Interviewer: The target is coactosin-like protein, with this sequence: MATKIDKEACREAYNLVRDDATEVNWVTFKYNGSTIVPGDQGVDYETFKRKCTDDVRLFGFVRFTTGDAMSKRVKFALITWIGEDVSGLQRAKTGTDKTLVKEVVQNFAKEFVISDHKELDEDYIKNELKKAGGANYDAQTE
The starting binder is an antibody Fv, each chain numbered straight through from its own first residue: VH: EVQLQQSGAELVKPGASVKLSCTASGFIFAIRAIHWVKQRPEQGLEWIGRIVAADGNIKYDPKFQGKATITADTSSNTAYLQLSSLTSEDTAVYYCARGGYLLYWGQGTTLTVSS VL: DIVLTQSQKFMSTSVGDRVSVTCKASQNIGRSLAWYQQKPGQSPKALIYSASRRASGVPDRFTGSGSGTDFTLTISNVQSEDLAEYFCQQYFVFPLTFGGGTKLEIK

The predicted pose of the binder on its target:
């Protein structure tokens, strides 16, 4: 069965994270049967990490603030989490389905595909986002 | 430093029930999948099921539904395998393991069902 | 359920030889196959995952190959400590299933 995405609902969730006026720093997109829909949202990154369990596959759109006191920058990441206990069949399907999520989630500095919880460490991600260099944050302020 | 410490050997009578334990350390127990595997010399390795404690997601091999009950206690980082209505076919070594391709294994618990 | 067949139950070899253990899946499982080593009296130890990736700490004389339905574990330059039983296991779909095992003996 072909995977579908609820574009309208997922775009609303994406916009919550991009909107500097909200406190929402992350959202997830999850599978509801064969359709990708909005999942959870939140402020605290550690709470996002706790959603990433071994049995789950989800997509996260996350705001990070990088840099030092003189050059703080907001960078967005698209994180594809595929837990280690996700079947090989579902793992392969998620790899192809992320193109549907990218139709909704367009402006981010870097995409990550993660199965190891160590790679979700906030400092690790921020460092990888800094290496991405010229990728623009928040397309609204380009 | 990942460790899965299993409970000791059991000798039980047919018809009884038994509850085997697997205590985890060195990782965040609630978010990791804990699997149970049965091993008999002539039947090889058989997957029983697995649990992820954080969301309560449990899967069983259909062959073990009604025989096996998998539970977990996040306060003690312990997964349990309960086997009911024991017969001689349940005599085996039972392993707990972590991961989808089972990188970390406990030491095994020998269960003997004998009258 | 996916059946994994290891057609050779026993294999005999000598130190320094090269030996291949085969595993055939009843349907296409892509590369979702792992190999385990079990020495007498011990728990299984992961050797290979994703058909060809070595687990941490596994000597490079152990190599995995294949995809789809036909998989091979190759042990080059066999050592005396390689005396063990070798199992394949699929994780393409639940339930997880294992091959019947291949016992490797060293002459």
């Amino acid at each position: 069965m072909a995977t579908k995405i609820d574009k309208e609902a997922c775009r609303e969730a994406y916009n919550l994270v991009r909107d500097d006026a909200t406190e929402v720093n992350w959202v997830t997109f999850k599978y509801n049967g064969s359709t990708i829909v909005p999942g959870d949202q939140g402020v605290d990154y550690e709470t996002f990490k706790r959603k990433c369990t071994d049995d789950v596959r989800l997509f996260g759109f996350v705001r990070f603030t990088t840099g030092d006191a003189m050059s703080k920058r907001v960078k967005f990441a698209l994180i594809t989490w595929i837990g280690e206990d996700v079947s090989g069949l579902q793992r392969a399907k998620t790899g192809t389905d992320k193109t549907l999520v990218k139709e909704v989630v367009q402006n981010f500095a870097k995409e990550f595909v993660i199965s190891d919880h160590k790679e979700l460490d906030e400092d690790y991600i921020k460092n990888e986002l800094k290496k991405a260099g010229g990728a623009n944050y928040d397309a609204q302020t380009e | 430093e990942v460790q899965l410490q299993q409970s000791g050997a059991e000798l039980v009578k047919p018809g009884a029930s038994v509850k085997l334990s697997c205590t985890a350390s060195g990782f965040i127990f609630a978010i990791r999948a804990i699997h149970w595997v049965k091993q008999r010399p002539e039947q090889g390795l058989e997957w029983i099921g697995r649990i992820v404690a954080a969301d309560g997601n449990i899967k069983y091999d259909p062959k073990f539904q009604g025989k096996a009950t998998i539970t977990a206690d996040t306060s003690s980082n312990t997964a349990y395998l309960q086997l009911s209505s024991l017969t001689s076919e349940d005599t085996a070594v039972y392993y707990c393991a972590r991961g989808g391709y089972l990188l970390y294994w406990g030491q095994g618990t020998t269960l003997t069902v004998s009258s | 359920d996916i059946v994994l067949t290891q057609s050779q139950k026993f294999m005999s070899t000598s130190v320094g030889d090269r030996v291949s253990v085969t595993c055939k899946a009843s349907q296409n499982i892509g590369r979702s196959l792992a190999w385990y080593q079990q020495k007498p009296g011990q728990s299984p130890k992961a050797l290979i995952y994703s058909a060809s990736r070595r687990a941490s700490g596994v000597p490079d004389r152990f190599t995995g190959s294949g995809s789809g339905t036909d998989f091979t574990l190759t042990i080059s330059n066999v050592q005396s400590e390689d005396l063990a039983e070798y199992f394949c296991q699929q994780y393409f779909v639940f339930p997880l299933t294992f091959g019947g095992g291949t016992k490797l003996e060293i002459k």
Everything said here about structure and binding is a computed prediction, and none of it has been measured. The first mutant carries two mutations, heavy Arg98→Ser and light Phe92→Trp. How does it compare with the parent, and why?

Designer: It scores far below the parent, so the starting design stays. In the parent, light Phe92 in CDR-L3 lies against the target's Gly88 and Leu89 and shares backbone hydrogen bonds with both. Heavy Arg98 in CDR-H3 has no steady contact with the target. With both mutations in place, the binder can no longer be positioned on the target with any confidence, so there are no new contacts to read. The contacts don't explain the drop, and nothing here says which mutation matters more.

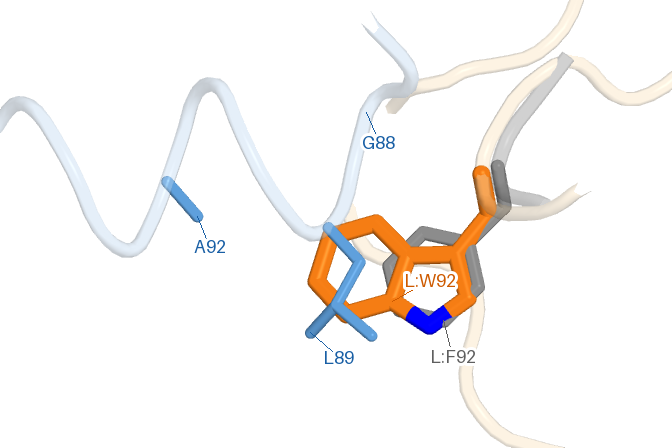
Light Phe92→Trp, with the old side chain in gray, the new one in orange and the target's Gly88, Leu89 and Ala92 in blue. Each close-up shows one of several predicted models, with close polar atoms joined by dashes; the text goes by what most predictions agree on, which may be fewer bonds.

Interviewer: Next come two heavy-chain mutations together, Ala33→Lys in CDR-H1 and Asp55→Arg in CDR-H2. What happens?

Designer: This mutant also scores far below the parent, which is kept. Heavy Ala33 is a small residue resting on the target's Asp85, with its backbone hydrogen bonded to the target's Asp54. Heavy Asp55 sits near the target's own Asp55, two negative charges side by side. Both new residues are positive in an acidic neighborhood, so charge alone would seem to favor them. Yet the predicted complex loses any dependable arrangement. Lysine's bulk in alanine's place may be the trouble, but the pair can't be separated here.

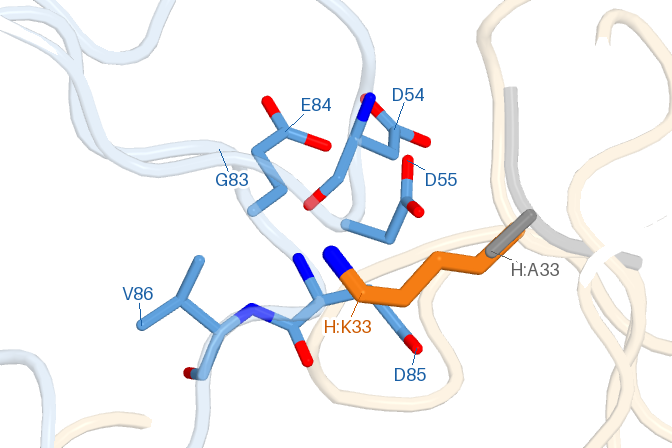
Heavy Ala33→Lys, laid onto the earlier design's pose, with the target's Asp54, Asp55, Gly83, Glu84, Asp85 and Val86.

Interviewer: The third mutant joins heavy Ala54→Asn, in CDR-H2, to light Phe92→Asn. Where does it land?

Designer: It scores far below the parent, and the starting design remains in place. Heavy Ala54 has only a glancing contact with the target's Thr53. Light Phe92 has much more to lose, since it covers the target's Gly88 and Leu89. Asparagine is smaller and polar, so it probably can't replace that aromatic surface. Still, the prediction gives no trustworthy placement for the mutant, and the mutation at heavy 54 shares the result.

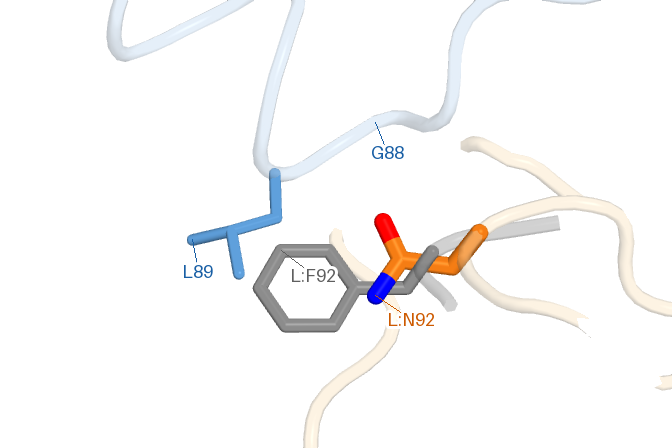
Light Phe92→Asn beside the target's Gly88 and Leu89.

Interviewer: Now heavy Ile31→Pro, in CDR-H1, with heavy Gly100→Phe, in CDR-H3. How does that pair do?

Designer: It scores far below the parent, so nothing is carried forward. Heavy Ile31 rests on the target's Thr53 and His117 and forms a backbone-to-backbone hydrogen bond with the target's Asp54. Proline has less capacity for backbone hydrogen bonding, which may cost that link. Heavy Gly100 only brushes the target's Glu84 and Asp85, and phenylalanine is far larger. Again the predicted binding arrangement is too uncertain to interpret, and either mutation could be responsible.

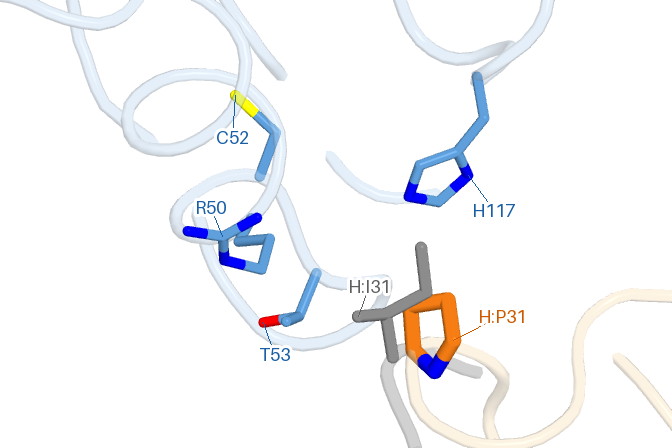
Heavy Ile31→Pro near the target's Arg50, Cys52, Thr53 and His117.

Interviewer: Heavy Asp55→Arg returns, this time with light Phe94→His in CDR-L3. What is the outcome?

Designer: This mutant scores above the parent and becomes the new parent. Heavy Arg55 now forms a salt bridge with the target's Asp55 and lies against the target's Thr53 and Val56. Light Phe94 used to sit on the target's Ser87, whereas His94 hydrogen bonds to the target's Asp85. Around them, heavy Asn57 gains a hydrogen bond to the target's Asp55, and heavy Tyr101 settles on the target's Glu84.

There are losses too. Light Tyr91 and light Phe92 give up backbone hydrogen bonds with the target's Gly88 and Leu89 respectively, and light Val93 leaves Leu89. Replacing a like-charge clash with an attraction at heavy 55 is a likely contributor, though His94 may share the credit.

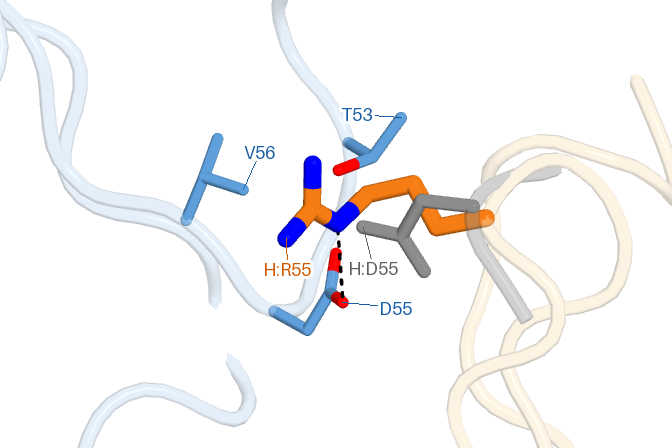
Heavy Asp55→Arg with the target's Thr53, Asp55 and Val56.

Interviewer: With that as the parent, a single mutation follows, light Tyr91→Lys in CDR-L3. Does it change the score?

Designer: Hardly at all. It scores level with the parent, which is kept. Light Tyr91 has only slight contact with the target's Ser87 and Gly88. Lys91 does more: its side chain hydrogen bonds to the backbone of the target's Glu84 and Val86, and its own backbone pairs with that of Gly88. Light Phe92 and Val93 also recover contacts with the target's Leu89.

Against that, light His94 loses its hydrogen bond to the target's Asp85, heavy Tyr101 leaves Glu84, and the lysine sits close to the target's Arg91, positive beside positive. The gains and losses plausibly cancel.

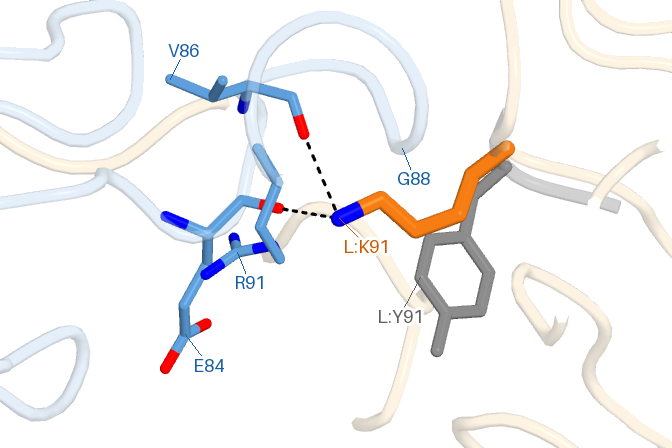
Light Tyr91→Lys with the target's Glu84, Val86, Gly88 and Arg91.

Interviewer: The next mutant pairs heavy Ile31→Asp with light Phe92→Tyr. How does it fare?

Designer: It scores above the parent and takes its place. Heavy Asp31 forms a salt bridge with the target's Arg50 while keeping its contact with Thr53 and its backbone hydrogen bond with Asp54. What it gives up is isoleucine's packing on the target's His117. Light Tyr92 keeps the contacts Phe92 had, on the target's Gly88 and Leu89.

Nearby, heavy Arg55 trades its packing on the target's Thr53 for hydrogen bonds to that residue and to the backbone of Lys51. The new charge pair at heavy 31 is the clearest gain and probably helps, but the mutant doesn't isolate it from Tyr92.

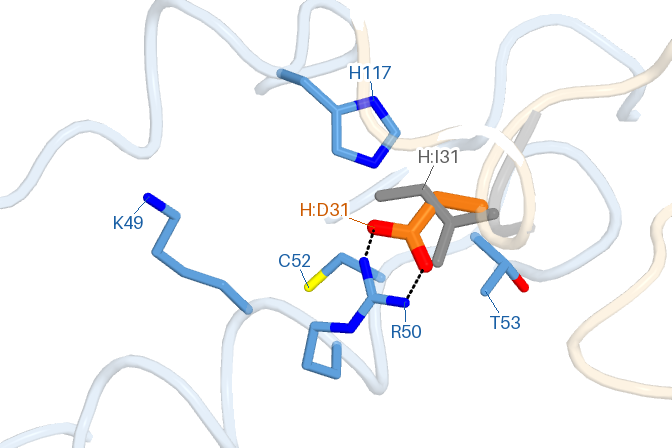
Heavy Ile31→Asp with the target's Lys49, Arg50, Cys52, Thr53 and His117.

Interviewer: Light Ser32→Arg comes next, on its own, in CDR-L1. Better, worse or the same?

Designer: It scores above the parent and is carried forward. Light Ser32 merely grazes the target's Gly88. Arg32 reaches the target's Glu84 with a salt bridge and a side-chain hydrogen bond to its backbone. It also lies against the target's Arg91, where like charges come close.

The surroundings adjust: heavy Arg32 loses its own salt bridge with Glu84, and light Tyr92 no longer rests on Leu89. Because this mutation is alone, the gain belongs to it, and the attraction to Glu84 presumably outweighs the crowding of positive charge.

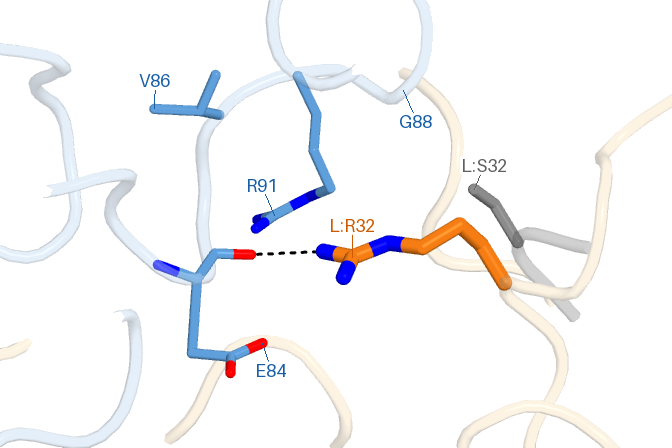
Light Ser32→Arg with the target's Glu84, Val86, Gly88 and Arg91.

Interviewer: The same position is then changed again, light Arg32→Leu. What does leucine do there?

Designer: It scores about level with the parent, so Arg32 stays. Leucine loses the links to the target's Glu84 and makes only slight contact with Gly88 and Arg91. The heavy chain appears to compensate: heavy Arg32 regains its salt bridge with Glu84, and the backbone of heavy Gly100 hydrogen bonds to the same residue. Glu84 is still engaged, just by different partners.

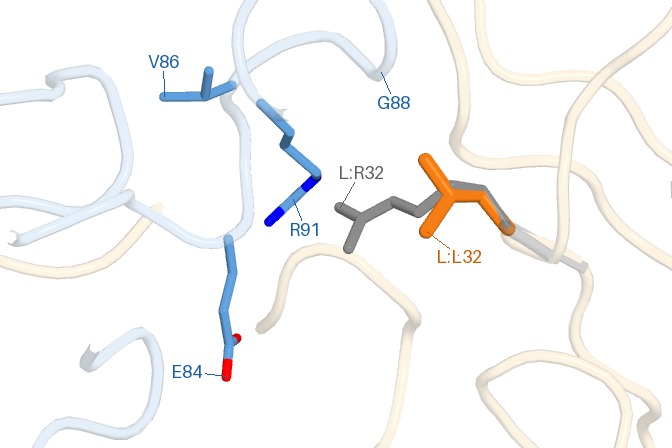
Light Arg32→Leu with the target's Glu84, Val86, Gly88 and Arg91.

Interviewer: Two mutations now, heavy Gly100→Asp and light Tyr92→Val. What is the result?

Designer: The mutant scores far below the parent, which is unchanged. Heavy Gly100 lightly touches the target's Glu84, so aspartate would bring negative charge toward negative charge. Light Tyr92 lies on the target's Gly88 and shares a backbone hydrogen bond with it; valine is smaller and not aromatic. Either change could plausibly hurt. The prediction finds no reliable way to seat this mutant, so it can't say which one does.

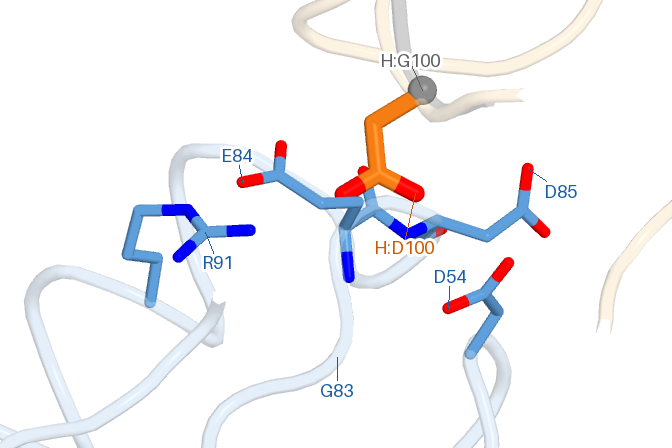
Heavy Gly100→Asp, laid onto the earlier design's pose, with the target's Asp54, Gly83, Glu84, Asp85 and Arg91.

Interviewer: Light Tyr91→Lys appears again, now with heavy Arg32→Leu in CDR-H1. How does this one compare?

Designer: It scores far below the parent, and the parent stays. Heavy Arg32 is busy: it forms a salt bridge with the target's Asp54, hydrogen bonds to His117 and packs against both. Leucine has no charge to offer Asp54. Light Tyr91 only skims the target's Glu84. The complex again comes out without a believable geometry. Since Lys91 alone was roughly neutral in an earlier parent, suspicion falls on the loss of heavy Arg32, but this mutant doesn't prove it.

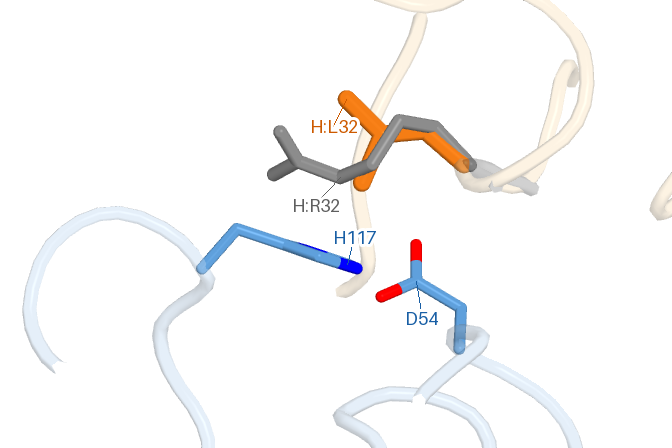
Heavy Arg32→Leu with the target's Asp54 and His117.

Interviewer: Next are neighbors in CDR-L3, light Tyr92→Trp and light Val93→Asp. What do they do together?

Designer: They score above the parent, and this mutant becomes the new parent. Light Trp92 keeps the backbone hydrogen bond with the target's Gly88 and covers both Gly88 and Leu89, where Tyr92 covers only Gly88. Light Val93 has no steady contact, and Asp93 just grazes the target's Ser87. Elsewhere, heavy Arg55 moves off the target's Val56.

Tryptophan's larger aromatic surface is the likelier source of the gain, though Asp93 can't be ruled out. Trp92 also appeared in the first mutant, which fared badly, so its company or its background seems to matter.

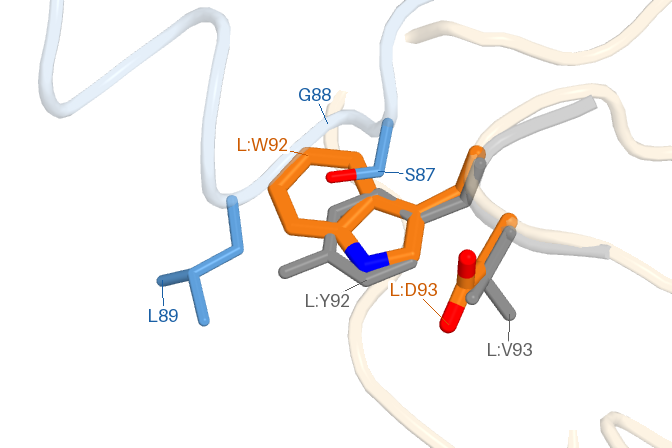
Light Tyr92→Trp and light Val93→Asp with the target's Ser87, Gly88 and Leu89.

Interviewer: Two light-chain positions now go back to earlier residues, Arg32→Ser and Trp92→Tyr. What follows?

Designer: The mutant scores far below the parent, so Arg32 and Trp92 are retained. This time the contacts can be read. Light Ser32 has no steady contact, which removes the salt bridge and hydrogen bond to the target's Glu84. Light Tyr92 holds on to Gly88 but loses Leu89. Heavy Arg55 packs on Val56 again, which evidently doesn't make up the difference. Both mutations shed contacts, so the drop can't be assigned to one.

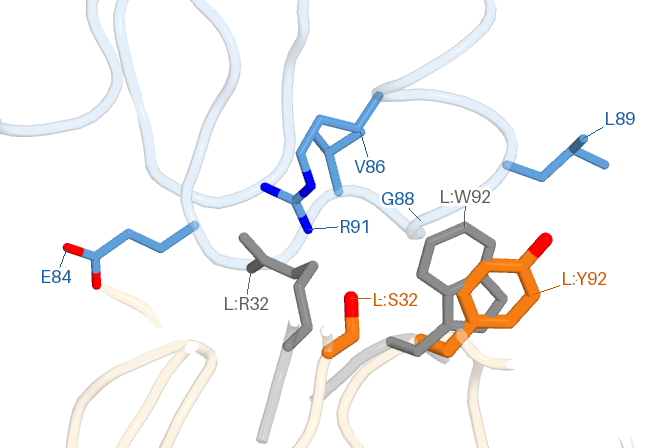
Light Trp92→Tyr and light Arg32→Ser with the target's Glu84, Val86, Gly88, Leu89 and Arg91.

Interviewer: Heavy Asp31→His is next, alone. Can histidine stand in for aspartate?

Designer: Not according to the prediction: it scores far below the parent, and Asp31 stays. Histidine actually packs on more of the target, touching Arg50, Thr53 and His117, and it keeps the backbone hydrogen bond with Asp54. What disappears is the salt bridge with Arg50. That suggests negative charge matters more here than extra packing.

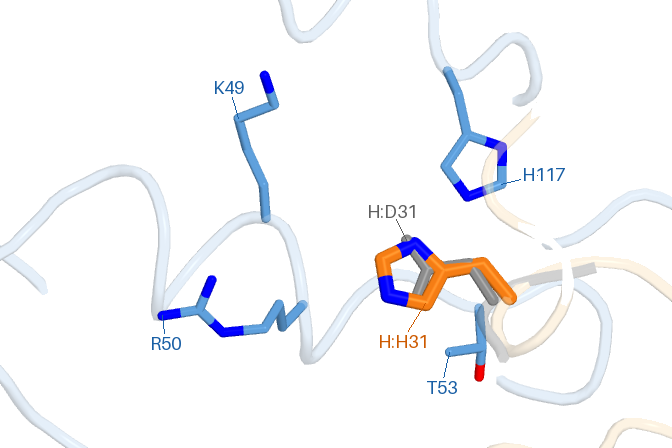
Heavy Asp31→His with the target's Lys49, Arg50, Thr53 and His117.

Interviewer: The same residue is tried as glutamine, heavy Asp31→Gln, along with heavy Ala54→Thr. How do they score?

Designer: Below the parent, which is kept. Heavy Gln31 hydrogen bonds through its side chain to the backbone of the target's Lys49, packs on Thr53 and His117, and retains the backbone link to Asp54. Heavy Thr54 packs on Thr53, where alanine scarcely reached it. So there are new contacts, but glutamine is neutral and the salt bridge with Arg50 is gone. That loss may explain the result, with Thr54 as a possible contributor.

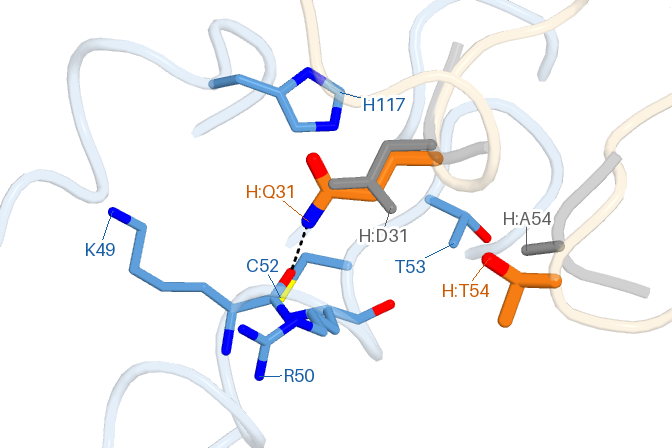
Heavy Asp31→Gln and heavy Ala54→Thr with the target's Lys49, Arg50, Cys52, Thr53 and His117.

Interviewer: What about heavy Gly100→Val by itself?

Designer: It scores below the parent, so glycine remains. The contacts don't explain why: glycine and valine both make the same faint contact with the target's Glu84, and nothing else changes. Valine is bulkier, which may be unwelcome in this loop, but that is only a guess.

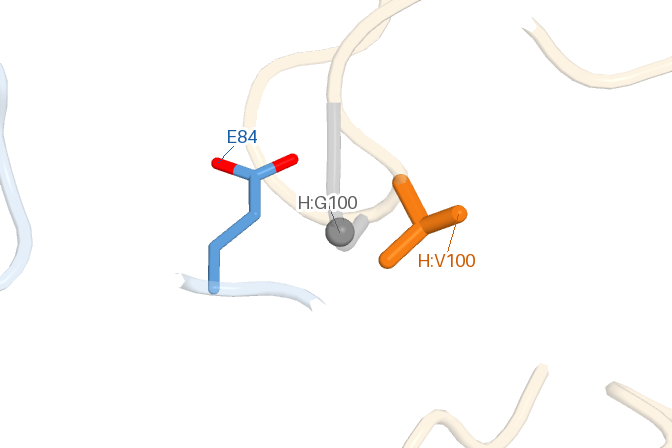
Heavy Gly100→Val with the target's Glu84.

Interviewer: And light Arg32→Lys, which keeps the positive charge?

Designer: It scores below the parent, and Arg32 is kept. Lysine loses both the salt bridge and the hydrogen bond to the target's Glu84, yet still lies against Arg91 with like charges close together. It seems to keep the drawback of a positive charge here without the benefit. Leucine, which carries no charge, avoids that problem, and that fits its near-level score.

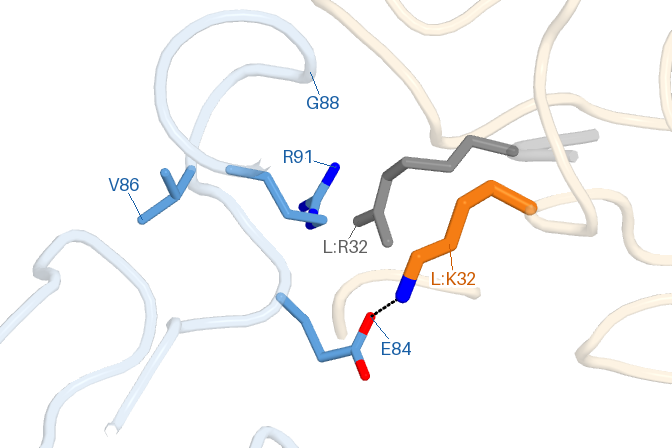
Light Arg32→Lys with the target's Glu84, Val86, Gly88 and Arg91.

Interviewer: Which design stands as the best overall?

Designer: The mutant that brought in light Trp92 and Asp93. Compared with the start, it carries heavy Ile31→Asp and Asp55→Arg, and light Ser32→Arg, Phe92→Trp, Val93→Asp and Phe94→His. It is predicted to be far better than the starting design, with a confidently placed interface. Its sequence is: VH: EVQLQQSGAELVKPGASVKLSCTASGFIFADRAIHWVKQRPEQGLEWIGRIVAARGNIKYDPKFQGKATITADTSSNTAYLQLSSLTSEDTAVYYCARGGYLLYWGQGTTLTVSS VL: DIVLTQSQKFMSTSVGDRVSVTCKASQNIGRRLAWYQQKPGQSPKALIYSASRRASGVPDRFTGSGSGTDFTLTISNVQSEDLAEYFCQQYWDHPLTFGGGTKLEIK

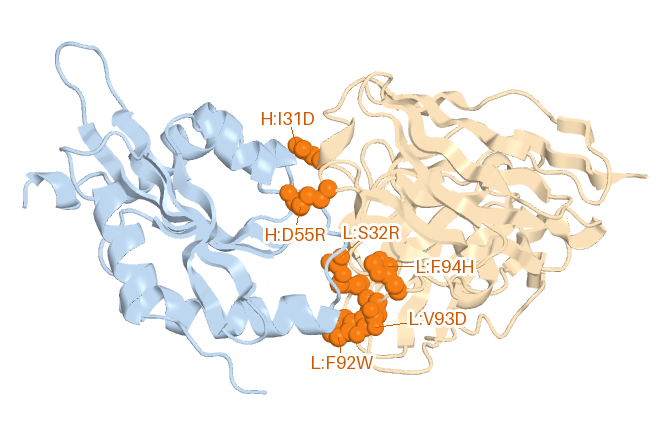
The whole complex, target in pale blue and binder in pale orange, with the side chains that differ from the start as orange spheres.

Interviewer: What, then, does this target want from a binder?

Designer: The predictions favor matching its charges. At heavy 31 they favor an acid facing the target's Arg50; histidine falls far short, and glutamine also does worse, though alongside another mutation. At heavy 55 they favor arginine facing the target's Asp55 rather than another negative charge, although arginine has only been tried in pairs, one of which failed.

Heavy Arg32 and heavy Arg50 bridge to the target's Asp54 and Asp85. Arg50 is never varied, and Arg32 is replaced only in a failed pair, so keeping both is the cautious choice.

On the light chain, position 32 favors arginine, which engages the target's Glu84. Leucine comes close, while lysine does worse. Position 92 favors a broad aromatic residue over the target's Gly88 and Leu89, with tryptophan in the best design. Asparagine and valine appear there only in failed pairs. Histidine at light 94 can hydrogen bond to the target's Asp85, but its own contribution is never isolated.

As for what to avoid, heavy Gly100 is best left alone: valine lowers the score by itself, and phenylalanine and aspartate appear only in failed pairs. Bulk at heavy 33 is a suspected risk, not a demonstrated one. More broadly, added contacts don't guarantee a better score, as His31 shows. The predictions reward contacts that answer the target's charges and keep an aromatic surface over Gly88 and Leu89.